Q: How does the starting nanobody sit on its target, a PBP domain-containing protein from Ectothiorhodospira?

Target: MEGNDRFFRELKAAGRACLLLATLFVAPSVNAAPPPVVIAHESLPDNAITLPMLRAIFSMRLQSLQGERLTVFVLDSRHPDHEAFSKEVLGVFPYQLQNAWNRVIFSGTGRGPVTVESSQEMLRRVSQTPGGVGYVTGPVDHPGVRVISMEAGR

Starting nanobody: EVQLVESGGGLVQPGGSLRLSCAASGFTLSSSDEIGWVRRAPGKGEELVALLLVRDGTTDYADSVKGRFTISADISKNTAYLQMNSLRVEDTAVYYCAKFSDDRDGDFAHWGQGTLVTVSS

Modelled complex:
């Protein structure tokens, strides 16, 4: 019967160690949110957008597209969705976008993007602004807003 | 070594024309590249005056030069161009060719040394 007591103590210790190991494994295995999608006002063409074009838009280098003046909406630079959009969609760090914006603002030759506080505000502002472009995480369910395709050949 | 070399600057009268060239070496202009012309006027910051997205030929221009300047590229010559027409005194600046990074390197990955354009009043 000593084996049962030793086994029970080892099971309790293994239980705590398994909880600690499970906590460690769960922490590194945080479920990734789906990547953000690019959204635009319905006035913009329903064409595929290339990654270089998207970088130019969100860095404020491209200011019009097919005759339409662009208005770029972003979340705050500290917002998790902004970080995800920057890294996973644009392939850049948030500070690189901020540097691009600062250069335009300090030169006096342009303006930075419009900062919005939430995805719901993003959808609203893009839907109300001809030439509006932004991004959201999650399903797009808003009239007047189009999801922009990133695939080649569309 | 990646290099961009601008040429074609000089002294020109108002209303005149110049064509700037940007010869690339150490890399090949490709469909993923984004090329721009940036100018720095005396006492002013940097202004992006022309942009070319090589993949689809999309161009954009600063309002100050729209209709007067034209950006283009010849991939077979590994060279970008800026045609400047109807030049004004306010176009006086050092003009730089810039290749924008398609990775996490920063705003302007590579710059040329610049070429001076002087438009005399």
């Amino acid at each position: 019967m000593e084996g049962n007591d030793r086994f029970f103590r080892e099971l309790k210790a293994a239980g705590r160690a398994c909880l600690l190991l499970a906590t460690l494994f769960v922490a590194p295995s945080v479920n990734a949110a789906p990547p953000p999608v690019v959204i635009a006002h319905e006035s913009l063409p329903d064409n595929a957008i290339t990654l270089p074009m998207l970088r130019a838009i969100f860095s404020m280098r491209l200011q019009s597209l097919q005759g339409e003046r662009l208005t770029v909406f972003v979340l705050d630079s500290r917002h998790p969705d902004h970080e995800a959009f920057s890294k996973e969609v644009l392939g850049v760090f948030p500070y690189q976008l901020q540097n691009a914006w600062n250069r335009v603002i300090f030169s006096g030759t342009g303006r930075g993007p419009v900062t919005v506080e939430s995805s719901q505000e993003m959808l609203r502002r893009v839907s109300q602004t001809p030439g509006g472009v932004g991004y959201v995480t999650g399903p797009v369910d808003h009239p007047g807003v189009r999801v922009i395709s990133m695939e080649a050949g569309r | 070594e990646v290099q961009l070399v601008e040429s074609g600057g000089g002294l020109v009268q108002p209303g005149g024309s110049l064509r700037l060239s940007c010869a690339a070496s150490g890399f090949t202009l490709s469909s993923s590249d984004e090329i721009g012309w940036v100018r720095r006027a005396p006492g002013k910051g940097e202004e992006l005056v022309a942009l070319l997205l090589v993949r689809d030929g999309t161009t954009d221009y600063a309002d100050s030069v729209k209709g007067r300047f034209t950006i283009s590229a010849d991939i077979s010559k590994n060279t970008a161009y800026l045609q400047m027409n109807s030049l004004r005194v306010e176009d006086t600046a050092v003009y730089y060719c810039a290749k924008f990074s398609d990775d996490r390197d920063g705003d302007f990955a590579h710059w040329g040394q610049g070429t001076l354009v002087t438009v005399s009043s």

A: With each chain numbered sequentially, binder E34 forms a salt bridge with target R61, while binder L48, L51 and F100 pack around that arginine. In CDR2, binder D60 hydrogen-bonds to target Q63 and S64. All structures and binding effects here are computed, with none tested experimentally.

Q: What does F to M at position 100 of the binder do?

A: Computed binding goes down sharply. In CDR3, F100 rests against target R61, whereas the mutant has no reliable pose. A flat ring probably supports the arginine better than flexible methionine.

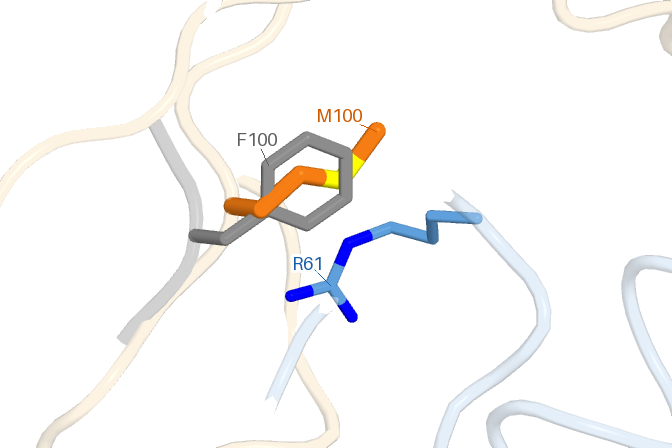
F to M at position 100 beside target R61, with the old side chain gray, the new orange and target residues blue. In every panel, a dashed line is a polar contact in that particular model; the description keeps to bonds found in a majority of the models.

Q: And E to D at 34, R to Y at 55 and D to I at 102?

A: They are predicted to be strongly deleterious. The original residues contact target R61, T50 and R55, respectively, and the mutant cannot be placed confidently. Shortening binder E34 may strain its salt bridge, but no replacement is isolated.

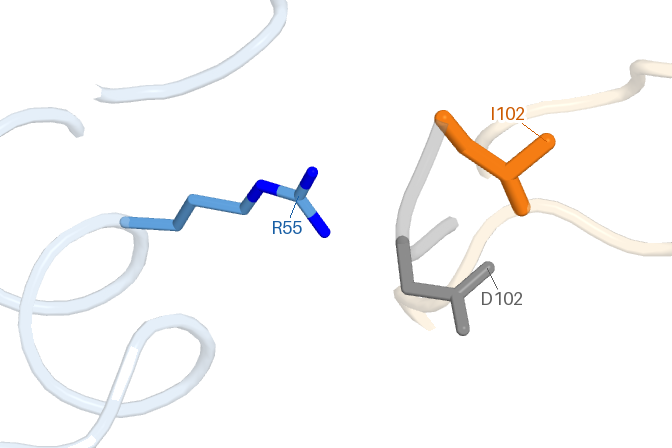
D to I at 102 near target R55, laid onto the earlier pose.

Q: What about T to I at 58, D to P at 103 and D to E at 107?

A: The modelled interface improves, making this mutant the reference, the design to beat and build on. Binder T58 and D103 only graze the target, whereas I58 packs against target M53 and P103 against target V92, plausibly a better nonpolar match. Binder 107 has no steady contact either way. Binder D56 gains contacts with target T50 and M53, although CDR3 loses some hydrogen bonds.

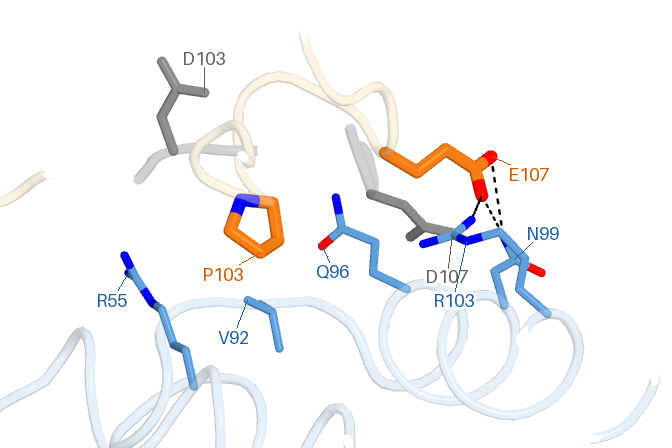
D to P at 103 and D to E at 107 near target R55, V92 and Q96, with the old binder on the new pose.

Q: How about S to N at 32, E to Y at 34 and P to M at 103?

A: This mutant is far inferior by the score, and its placement is uncertain. Tyrosine lacks the charge that pairs with target R61, and methionine replaces the rigid proline against target V92. Either could matter.

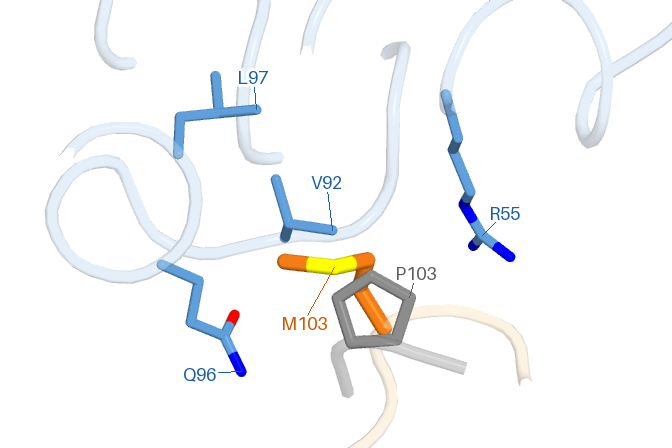
P to M at 103 near target R55, V92 and Q96, laid onto the earlier pose.

Q: And L to K at 51, R to S at 55 and G to R at 106?

A: The combination is predicted to be harmful. The pose changes: binder 51 leaves target R61 and L62 for target F106, binder 55 loses target T50 and E151, and binder R106 reaches target Y95 and N99. Lysine may be unwelcome beside the positive target R61.

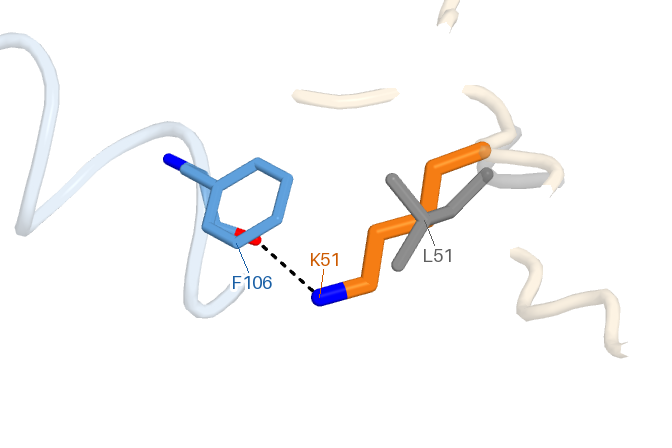
L to K at 51 beside target F106, with the old binder on the new pose.

Q: What does D to Q at 102 do alone?

A: It is predicted to be neutral, so the reference stays. A salt bridge to target R55 becomes a glancing contact, suggesting that this pair contributes little.

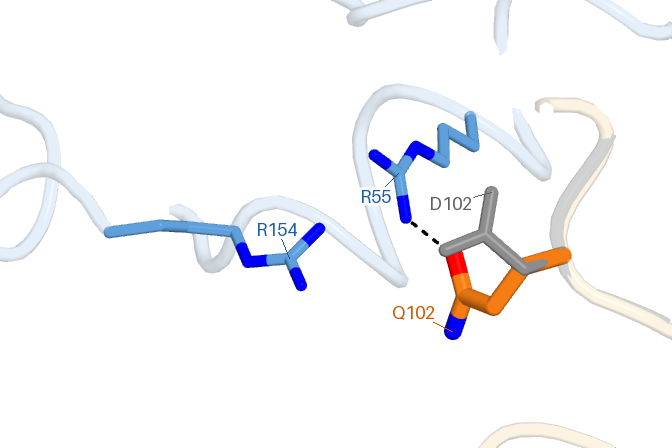
D to Q at 102 near target R55 and R154.

Q: What of T to N at 28, I to T at 58 and E to D at 107?

A: The modelled interface deteriorates greatly. Smaller, polar T58 only brushes target M53, and binder D56 loses its hold on target T50 and M53. Binder 28 and 107 make no steady contact, so position 58 is the likeliest cause.

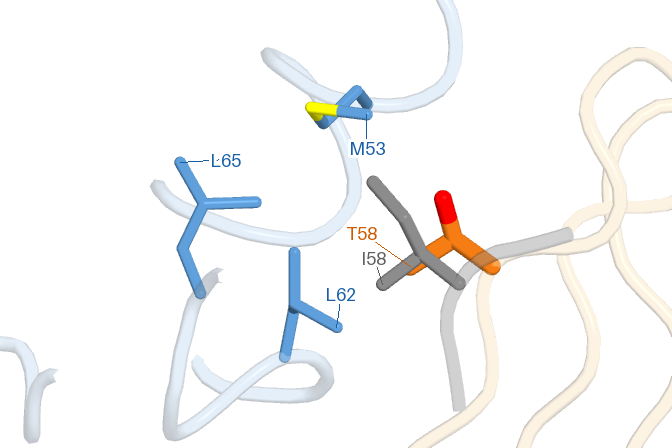
I to T at 58 near target M53, L62 and L65.

Q: And L to Y at 51, I to T at 58 and R to L at 104?

A: Computed binding falls steeply, and no dependable pose emerges. Removing a positive charge near target R55 apparently cannot offset disturbing the CDR2 packing against target M53, R61 and L62.

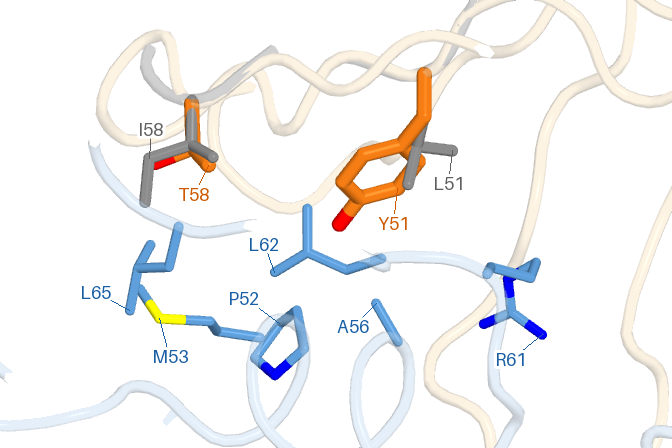
L to Y at 51 and I to T at 58 near target M53, R61 and L62, laid onto the earlier pose.

Q: What about G to A at 106?

A: It is predicted to be beneficial and becomes the reference. Neither residue steadily touches the target, though binder E34 shifts its packing from target R61 to A56. Alanine may stiffen CDR3, but the contacts do not establish that.

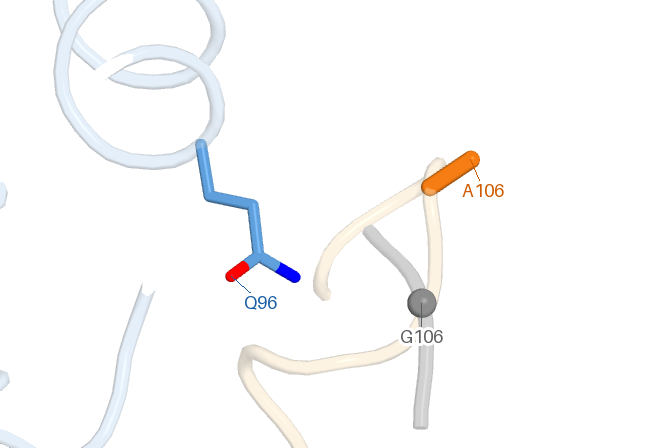
G to A at 106 near target Q96.

Q: How do L to F at 51, D to N at 56 and F to M at 100 fare?

A: They are predicted to be very harmful. Binder F51 adds contact with target A56 and binder M100 still meets target R61, but binder N56 loses the hydrogen bond to target T50 and most of its packing. New CDR3 contacts seemingly fail to compensate.

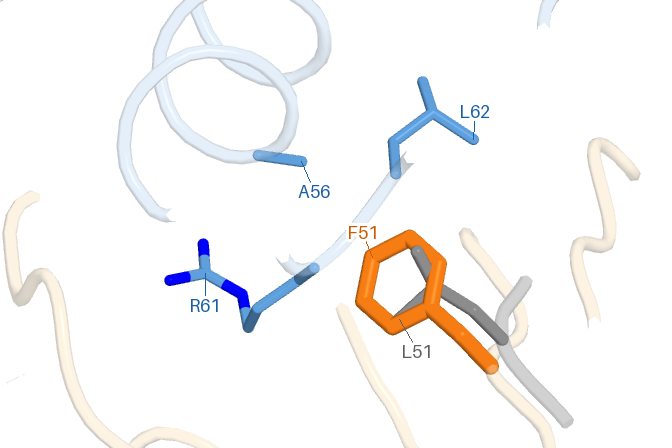
L to F at 51 near target A56, R61 and L62.

Q: And L to M at 51, D to M at 56 and F to N at 108?

A: Computed binding drops a long way, with no trustworthy pose. The replaced side chains meet target R61 and L62, T50 and M53, and Q96, respectively, so the blame cannot be assigned.

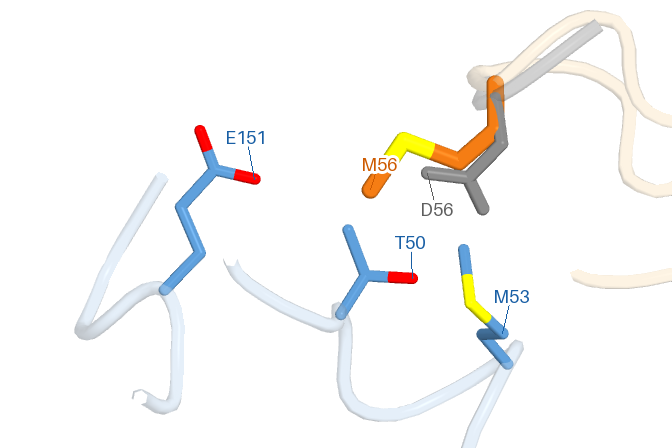
D to M at 56 near target T50, M53 and E151, laid onto the earlier pose.

Q: What about L to Y at 51, P to D at 103 and R to S at 104?

A: By the score, this mutant is much inferior. Binder Y51 adds target A56, and binder S104 skims target Q96, but binder D103 loses proline's contacts with target V92 and Q96. An acid probably suits that valine poorly, though the tyrosine may also cost something.

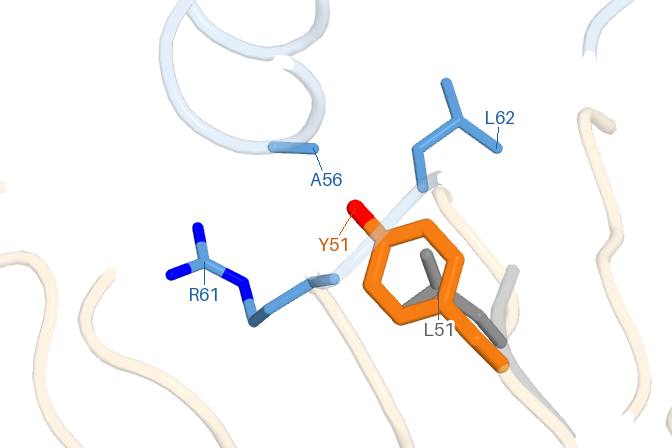
L to Y at 51 near target A56, R61 and L62.

Q: And S to V at 32?

A: This replacement is predicted to be helpful and joins the reference. Serine grazes target P52 and valine has no lasting contact, so the contacts leave the gain unexplained.

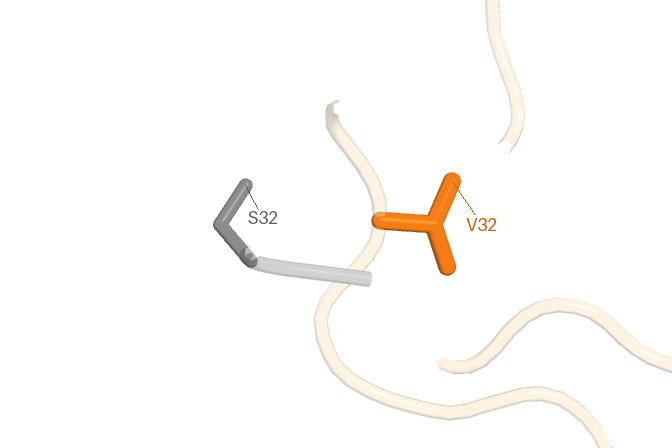
S to V at 32, with the old binder on the new pose and no target residue close enough to draw.

Q: What does D to E at 33 do?

A: Computed binding is about unchanged, and the reference keeps D33. Both acids lie against target P52, and glutamate adds a salt bridge to target R55 without evident benefit.

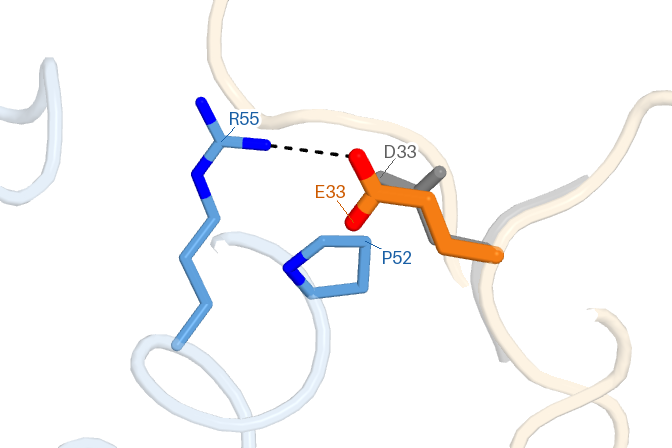
D to E at 33 near target P52 and R55.

Q: And L to Y at 51, D to F at 56 and I to V at 58?

A: The modelled interface deteriorates severely. Binder Y51 again reaches target A56, but binder F56 loses the hydrogen bond to target T50, and binder V58 packs against target L62. Both 56 and 58 give up target M53, a plausible cause.

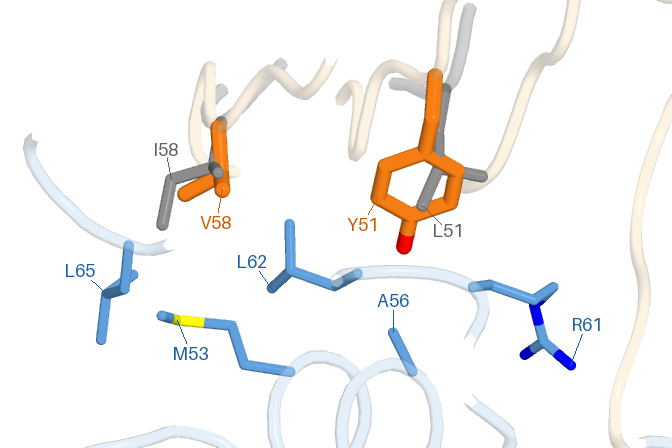
L to Y at 51 and I to V at 58 near target M53, A56, R61 and L62.

Q: Which design is best overall?

A: The one carrying V32, I58, P103, A106 and E107. It is far superior to the start by the score, with a confidently predicted interface.

Its sequence: EVQLVESGGGLVQPGGSLRLSCAASGFTLSSVDEIGWVRRAPGKGEELVALLLVRDGITDYADSVKGRFTISADISKNTAYLQMNSLRVEDTAVYYCAKFSDPRDAEFAHWGQGTLVTVSS

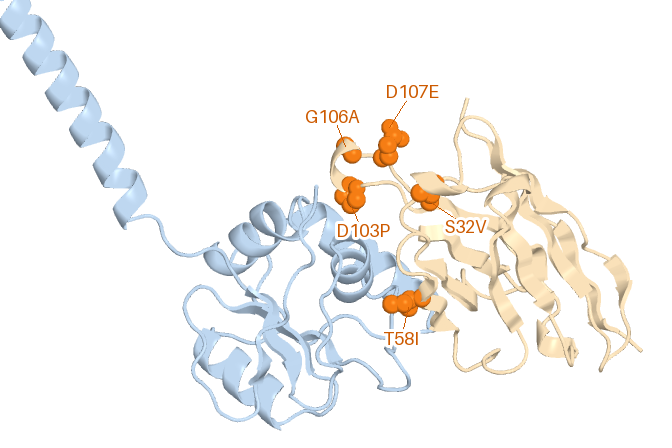
The final complex, with the target pale blue, the binder pale orange and side chains that differ from the start as orange spheres.

Q: What does this target want from a binder?

A: The predictions favor surrounding target R61 with binder glutamate at 34, an aromatic ring at 100 and leucines at 48 and 51. In CDR2, they favor nonpolar L53 and I58 against target M53, with binder D56 hydrogen-bonding to target T50 and binder D60 to target Q63 and S64. Binder 48, 53 and 60 are never varied, so their case rests on contacts alone. Proline at binder 103 appears to suit target V92, while binder V32 and A106 help without steady contact.

The predictions disfavor methionine at binder 100. They also disfavor mutants that put a ring or charge at 51, shrink 58 or replace E34 or D56, although that evidence comes from combined replacements. Salt bridges to target R55 appear to add little.